The target is human adenylate kinase isoenzyme 1.

Target sequence: MEEKLKKTKIIFVVGGPGSGKGTQCEKIVQKYGYTHLSTGDLLRSEVSSGSARGKKLSEIMEKGQLVPLETVLDMLRDAMVAKVNTSKGFLIDGYPREVQQGEEFERRIGQPTLLLYVDAGPETMTQRLLKRGETSGRVDDNEETIKKRLETYYKATEPVIAFYEKRGIVRKVNAEGSVDSVFSQVCTHLDALK

Starting minibinder sequence: QKLPEERIFVKRLEKDGKKYYIYFFEEEGEEFLALADEEDNILKQIFVYSINMPFYPIQRELEEFLESL

Predicted structure:
């Protein structure tokens, strides 16, 4: 099972709030049949399952403690192993969020094939989030809060992008345009994988 | 603003005989800790950069917000 993971396509998807990353992941799944794995969804599923690991995670979170990187990787690997015989490839969403996470993924699971960097720039992403806030009524969807979220995102993401650029596997997608025009760029990169 | 259905219970709080809750949830690729009431109304939410980080400072901020009400 783990040996098959080393031969399977693994796509990291990176994009900030308001980038449209979620919509692009949905379209990728529809067209290419990749297995979409989100670290937030894996955490939620594990906790809600009532498993021993889920109960331990609940205790860690209640105490405000660090969720160990080893545990995050174990959840990712388990989900990937469960699907490896039928999956056409994996979309990993929400991971890595720092260089160390990428290095440990490679050591424990396998080499990423490609990193898709879905980026619309801070001004466009701000305006998209402000417009969403007008319809959602979210308590923290104001310009100051949104700009701080984006600053945190870019500051943390830049080292990850730089790390994988040195390996030649980053494919930046200009997400300024329409959903379909952005997806066309995505397809160009994914079709190149063979 | 209503709390999403897909969420993780984190902690229960009480103030003046009323119950409040801290939840974790993901929405559009972003993760949050949120303070909510019994009707799932979000009173305050704070962005969580990585689930591989301590939640205590954010939980403290939410608890302090509740006490300020």
């Amino acid at each position: 099972m783990e040996e098959k993971l080393k031969k399977t396509k693994i796509i990291f998807v990176v994009g900030g709030p308001g980038s449209g990353k979620g919509t692009q992941c949905e379209k990728i799944v529809q067209k290419y049949g990749y297995t979409h794995l989100s670290t937030g969804d894996l955490l939620r599923s594990e906790v809600s399952s009532g498993s021993a690991r889920g109960k331990k995670l609940s205790e860690i979170m209640e105490k405000g403690q660090l969720v160990p990187l080893e545990t995050v990787l174990d959840m990712l690997r388990d989900a990937m192993v469960a699907k490896v015989n039928t999956s056409k490839g994996f979309l990993i969403d929400g991971y890595p969020r720092e260089v160390q996470q990428g290095e440990e993924f490679e050591r424990r699971i396998g080499q990423p094939t490609l990193l898709l960097y879905v980026d619309a720039g801070p001004e466009t992403m701000t305006q998209r989030l402000l417009k969403r806030g007008e319809t959602s009524g979210r308590v923290d969807d104001n310009e100051e809060t949104i700009k701080k979220r984006l600053e945190t995102y870019y500051k943390a993401t830049e080292p990850v992008i730089a790390f994988y650029e040195k390996r030649g596997i980053v494919r930046k997608v200009n997400a300024e345009g329409s959903v379909d025009s952005v997806f066309s760029q995505v397809c160009t990169h994914l079709d190149a994988l063979k | 603003q209503k709390l999403p259905e897909e969420r993780i219970f984190v902690k229960r709080l009480e103030k003046d005989g009323k119950k409040y809750y801290i939840y974790f949830f993901e929405e559009e690729g972003e993760e949050f800790l949120a303070l909510a009431d019994e009707e799932d109304n979000i009173l305050k939410q704070i962005f969580v950069y990585s689930i591989n980080m301590p939640f205590y400072p954010i939980q403290r901020e939410l608890e302090e917000f509740l006490e300020s009400l």

All structures and binding outcomes described here are computed predictions, not laboratory measurements.

## Loop positions 50 and 53

Against the target, the S50N/M53Q variant is predicted to perform better than the starting design, and it becomes the parent. Binder Ser50 only grazes the target, whereas the longer Asn50 rests against target Arg97 and hydrogen-bonds to Glu98 and Gln101. Binder position 53 stays peripheral. The new hydrogen bonds plausibly help, although neither substitution is tested alone.

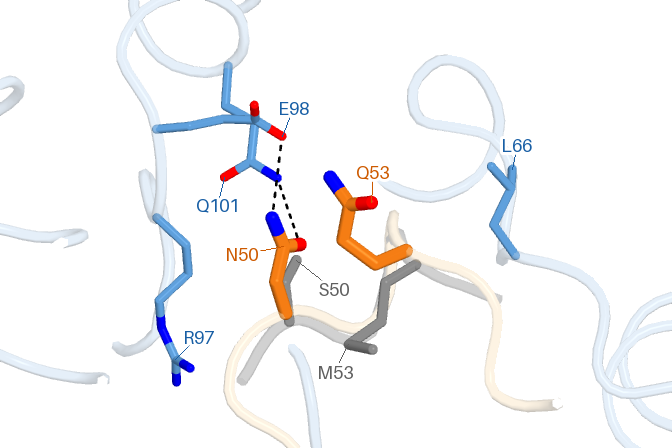
S50N and M53Q near target Leu66, Arg97, Glu98 and Gln101, with old side chains gray, new ones orange and target residues blue. Throughout, dashed lines are the polar contacts of just the one model drawn; the text follows the consensus of the predictions, so the two can differ.

## Nonpolar replacements

For E6L/F32W/Q53A, predicted binding decreases, and the parent stays. Binder Leu6 still touches target Arg44 but cannot keep the glutamate's salt bridge, a possible cost. On the binder's third strand, Trp32 trades target Arg138 for Asp140 and Arg149, while the alanine at 53 makes little contact.

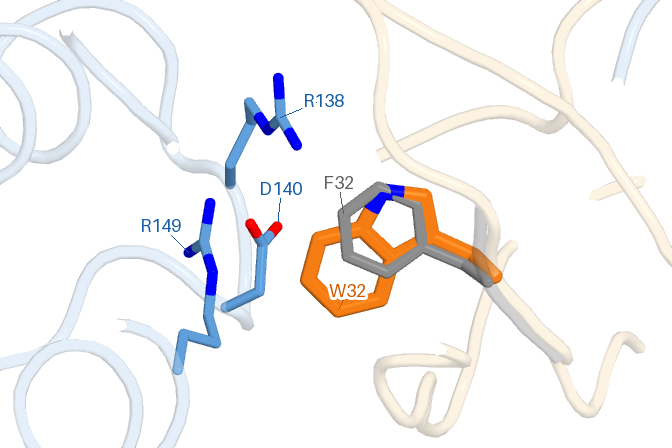
F32W beside target Arg138, Asp140 and Arg149.

## First strand and helix

With I8V/Q59H, the binder is expected to hold about as tightly as before, so neither is adopted. The shorter strand residue Val8 keeps target Arg44 and Val47 but loses Leu43 and Met61. In the binder's helix, His59 preserves the hydrogen bond to the target's Met61 backbone and adds contact with Glu62.

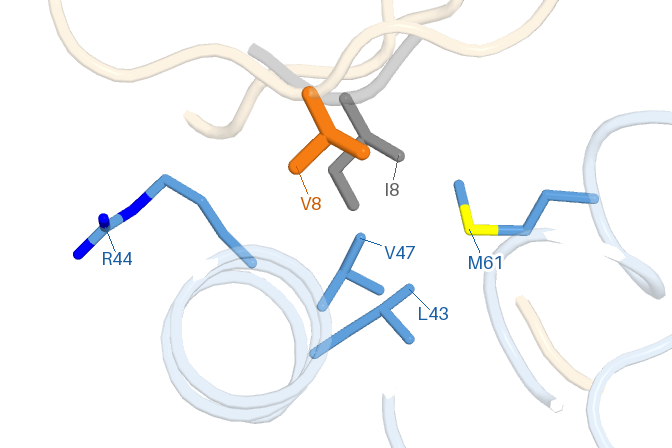
I8V beside target Leu43, Arg44, Val47 and Met61.

## Bulk in the loop

Much weaker binding is computed for V10I/N50E/I51F/Q59I, which is set aside. Binder Glu50 loses the hydrogen bonds to target Glu98 and Gln101. Binder Phe51 and Ile59 lose those to the backbones of target Val67 and Met61, respectively. These losses probably outweigh binder Ile10's added contact with target Glu62.

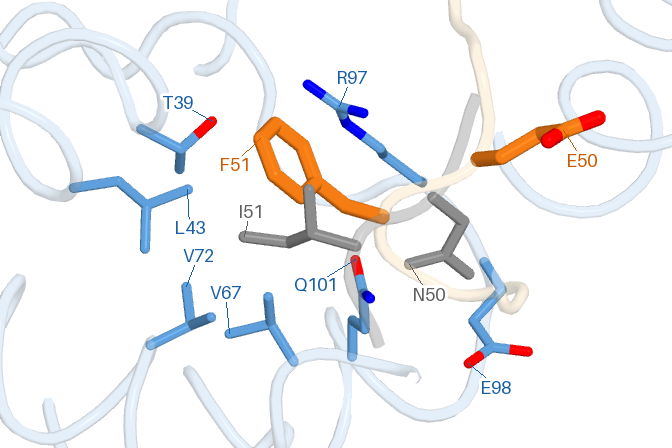
I51F and N50E among target Leu43, Val67, Val72, Arg97, Glu98 and Gln101.

## Shorter side chains at 8 and 53

The I8V/Q53A variant is predicted to perform far worse than the parent, which is retained. Binder Val8 loses target Leu43, and position 53 remains marginal. Elsewhere, salt bridges from binder Glu28 to target Arg132 and from binder Glu30 to target Arg149 disappear. The small local changes do not explain so large a decline.

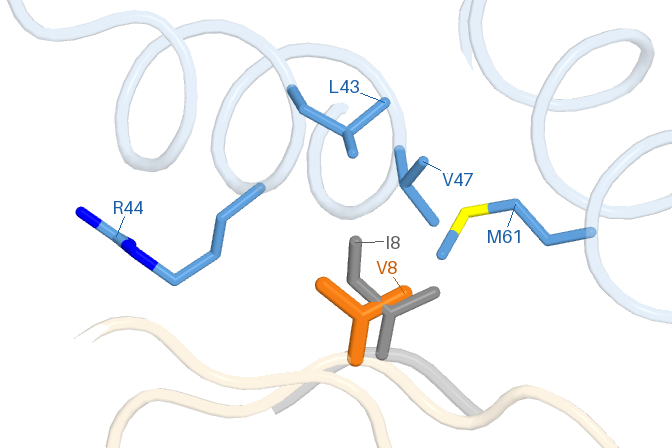
I8V with target Leu43, Arg44, Val47 and Met61.

## Relocating a carboxylate

For I8V/E31N/N50D, predicted binding increases greatly, making this variant the parent. Binder Asn31 gives up a salt bridge to target Arg97. Binder Asp50 still lies against that arginine and hydrogen-bonds to target Gln101, despite the like charge of target Glu98 nearby. Binder Val8 again sheds target Leu43 and Met61, while binder Phe24 and Ile51 gain target Gly40 and Thr39, respectively. A short carboxylate may suit the arginine, but the contacts do not single out a cause.

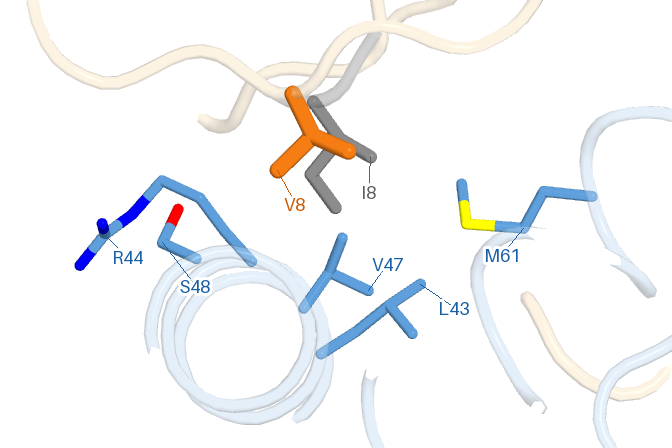
I8V near target Leu43, Arg44, Val47, Ser48 and Met61.

## Rings at 32 and 59

F32W/I42V/Q53A/Q59H leaves the modelled grip on the target about the same, and the parent stands. Binder Trp32 settles against target Asp140 and Arg149, and binder His59 reaches target Glu62. The smaller residues at 42 and 53 hardly engage. Loss of the salt bridge between binder Glu6 and target Arg44 may offset the added packing.

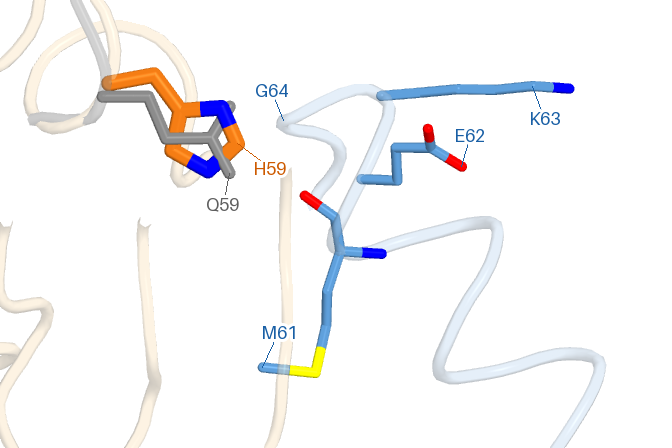
Q59H beside target Met61, Glu62, Lys63 and Gly64.

## Phenylalanine at 31, methionine at 55

Weaker binding is computed for V8I/N31F/Q53E/F55M, so none is kept. Binder Ile8 regains target Leu43 and Met61, binder Phe31 meets target Gly40 and Arg97, and binder Glu53 stays peripheral. Binder Met55 keeps the backbone hydrogen bond to target Gly64 but lacks the ring's contact with target Met61, which may account for part of the decline.

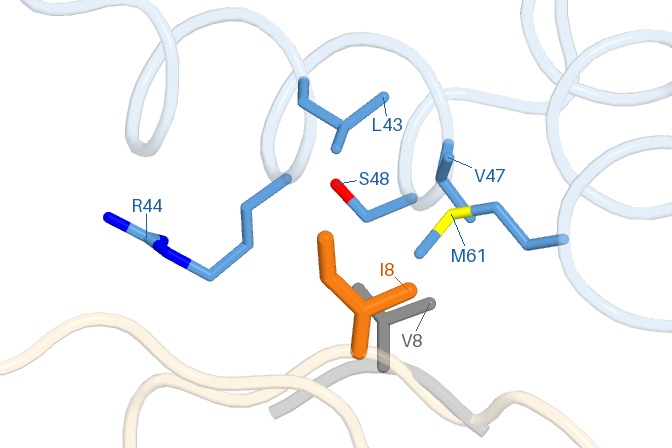
V8I among target Leu43, Arg44, Val47, Ser48 and Met61.

## Exchanging polar and nonpolar groups

Against the target, R7Y/F24T/N52L is predicted to fare far worse than the parent and is dropped. Binder Phe24 covers target Gly40, Leu43 and Met61, whereas threonine hydrogen-bonds to Arg44 instead. Binder Leu52 finds nonpolar partners but cannot reproduce asparagine's hydrogen bonds to the target's Val67 backbone and Gln101. Binder Tyr7 makes little contact. The whole binder shifts, suggesting that the lost interactions help position it.

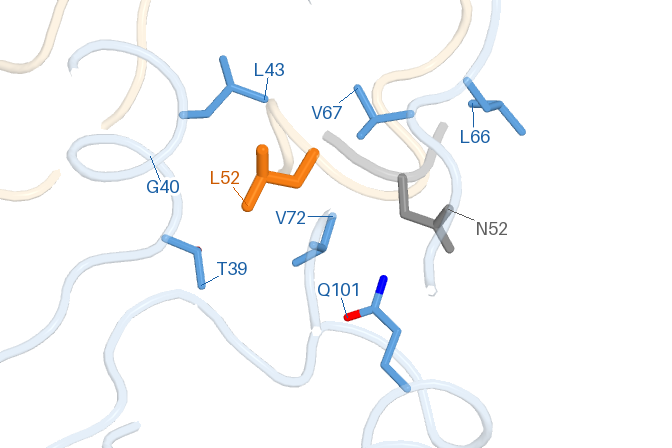
N52L among target Thr39, Leu43, Val67, Val72 and Gln101.

## Charges at 47 and 63

For F32W/I42V/F47E/E63R, predicted binding increases slightly, and all are carried forward. On the binder's fourth strand, Glu47 replaces aromatic packing on target Arg149 with a salt bridge. Binder Trp32 lies against target Asp140 and Arg149, while binder Val42 and Arg63 make little or no contact. Because F32W and I42V appear earlier without a net gain, the salt bridge is a reasonable, though unproven, explanation.

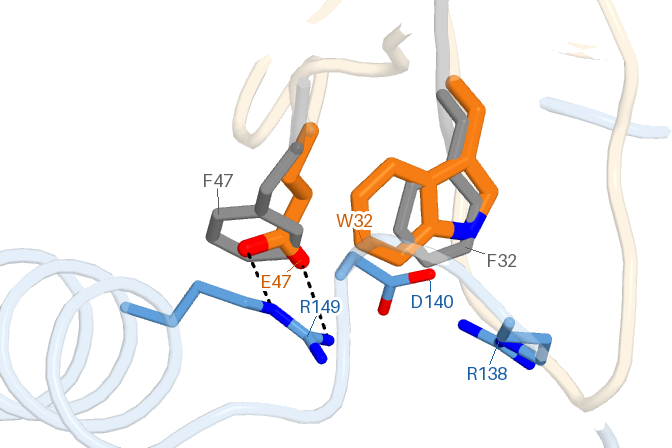
F32W and F47E beside target Arg138, Asp140 and Arg149.

## Charge reversal at 26

With R7H/K11R/E26K, the binder is expected to stick much as before, and the parent is unchanged. Binder Lys26 turns a like-charge approach to target Asp41 into a salt bridge. Binder Arg11 adds packing on target Glu62, and binder His7 stays marginal. Binder Gln1 meanwhile releases target Arg138 and Val139, perhaps cancelling any benefit.

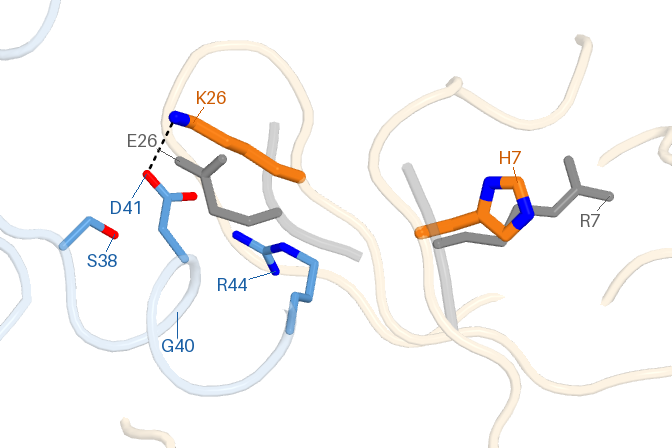
E26K and R7H near target Ser38, Gly40, Asp41 and Arg44.

## A pair of histidines

Slightly weaker binding is computed for W32H/Q59H, which is not adopted. Binder His32 hydrogen-bonds to target Arg138 but gives up the larger ring's packing on Asp140 and Arg149. Binder His59 keeps its bond to the target backbone and adds contacts. Since Q59H also occurs in neutral variants, position 32 seems the likelier cause.

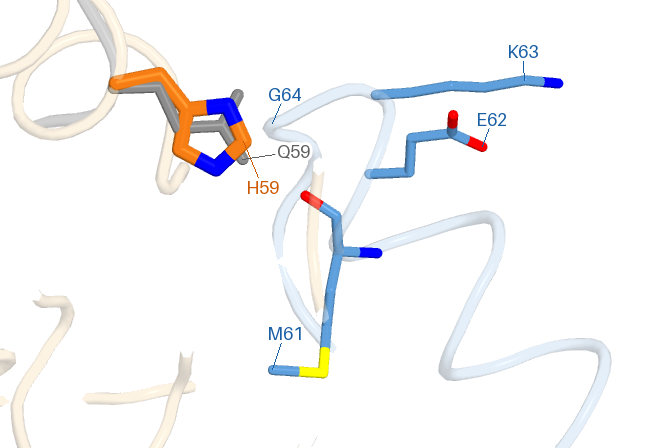
Q59H with target Met61, Glu62, Lys63 and Gly64.

## Neutral residues on the fourth strand

The K44M/E47N/Q59N variant is predicted to perform worse than the parent, which stays. Binder Asn47 touches target Arg149 but cannot pair with its charge. Binder Met44 remains peripheral, and binder Asn59 still bonds to the target's Met61 backbone, so the lost salt bridge may contribute.

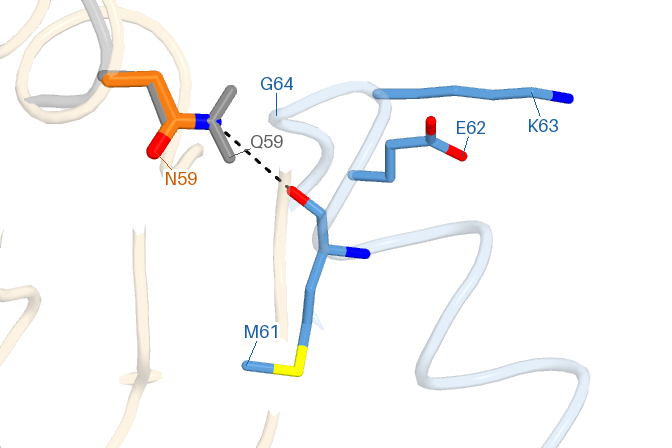
Q59N beside target Met61, Glu62, Lys63 and Gly64.

## A pair of tyrosines

For E6D/W32Y/E47Y, predicted binding is essentially unchanged, and the parent is kept. Binder Asp6 loses the salt bridge to target Arg44, and binder Tyr32 scarcely reaches the target. Binder Tyr47 exchanges its salt bridge for contact with target Pro17 and a hydrogen bond to Arg97. The charge at 47 thus appears dispensable when other contacts form.

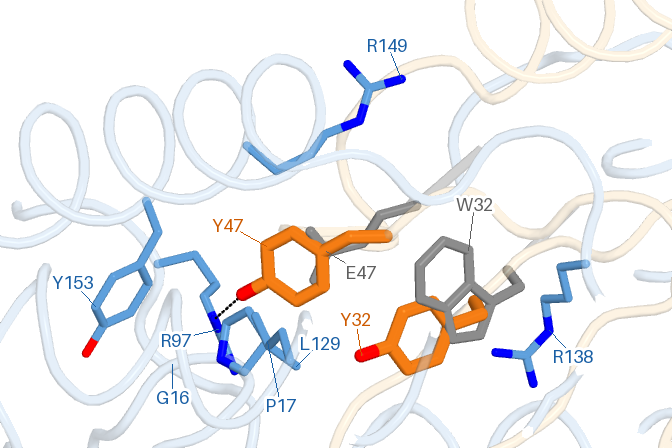
E47Y and W32Y among target Pro17, Arg97, Leu129, Arg138 and Arg149.

## Aspartates at 45 and 49

Q45D/Y49D is expected to make the binder stick less tightly and is set aside. Binder Asp49 keeps the backbone hydrogen bond to target Arg97 but loses tyrosine's packing on target Arg97, Thr152, Tyr153 and Ala156, along with its hydrogen bond to Thr157. Binder Asp45 pairs with target Arg138 but faces a like charge in Asp140, formerly a hydrogen-bond partner. Either change could be costly.

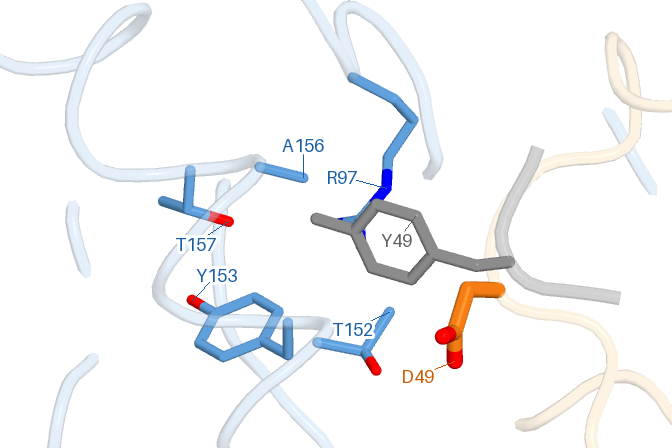
Y49D among target Arg97, Thr152, Tyr153, Ala156 and Thr157.

## Reversions with a tyrosine

Weaker binding is computed for V8I/W32F/E47Y/D50S, leaving the parent in place. Binder Ile8 again touches more of the target, while binder Phe32 loses target Asp140. Binder Tyr47 and Ser50 hydrogen-bond to target Arg97 and Gln101, respectively, but both replace carboxylates near target arginines. Poorer charge matching is one possible reason.

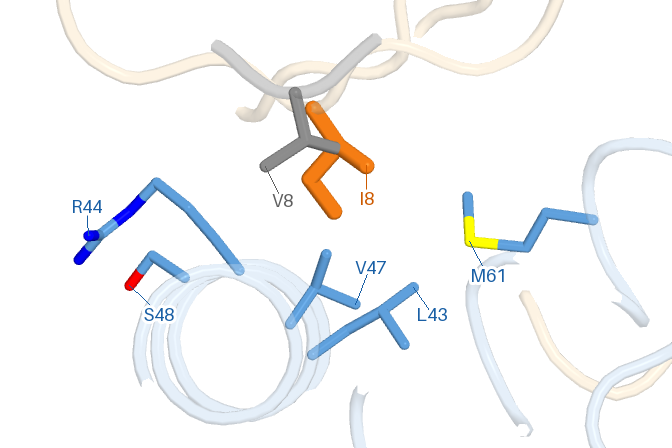
V8I beside target Leu43, Arg44, Val47, Ser48 and Met61.

## Redistributing aromatic rings

Against the target, E27W/Q45Y/E47S/F55V is predicted to perform far worse than the parent and is discarded. Binder Trp27 gains target Ser136 and Val139. However, binder Tyr45 loses the hydrogen bond to target Asp140, binder Ser47 offers target Arg149 a hydrogen bond instead of a salt bridge, and binder Val55 misses target Met61. These losses probably accumulate.

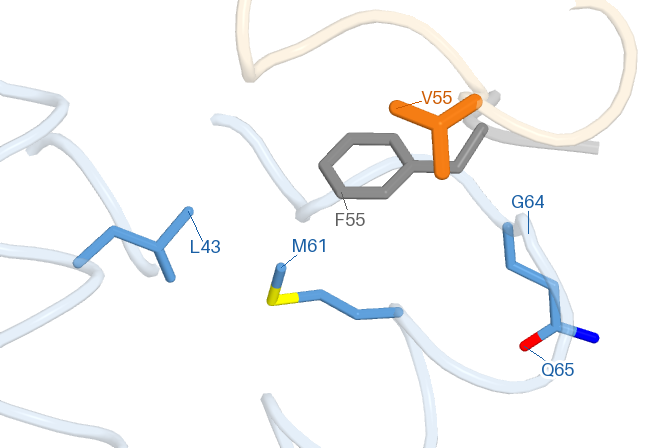
F55V near target Leu43, Met61, Gly64 and Gln65.

## What the predictions favor

The best design is the F32W/I42V/F47E/E63R variant, which also inherits I8V, E31N, S50D and M53Q relative to the start. It is predicted to bind far better than the starting design, with a confidently modelled interface.

Final sequence: QKLPEERVFVKRLEKDGKKYYIYFFEEEGENWLALADEEDNVLKQIEVYDINQPFYPIQRELREFLESL

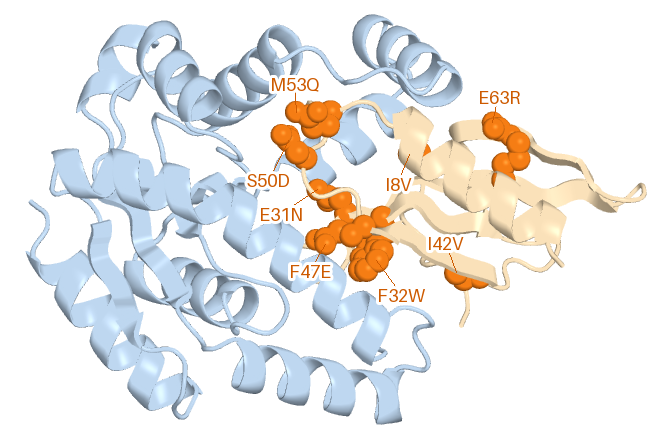
The final complex, with the target pale blue, the binder pale orange and side chains that differ from the start as orange spheres.

Because substitutions are always combined, preferences at single positions remain inferences. The predictions favor aromatic binder residues at 24 and 55 against the target's Met61 patch, and tyrosine at 49 against the target helix bearing Thr152 and Ala156. In the adjoining loop they favor a short polar residue at 50, with aspartate in the best design, followed by isoleucine and asparagine, both hydrogen-bonded to the target's Val67 backbone. Valine suffices at binder position 8.

Toward target Arg132, Arg138 and Arg149, the favored design presents glutamates at 28, 30 and 47, with tryptophan at 32 and a neutral amide at 45 beside target Asp140. Tyrosines at 32 and 47 are tolerated in one combination. The predictions argue against removing the rings at 24, 49 or 55, enlarging 50 and 51, or trading established hydrogen bonds for nonpolar bulk.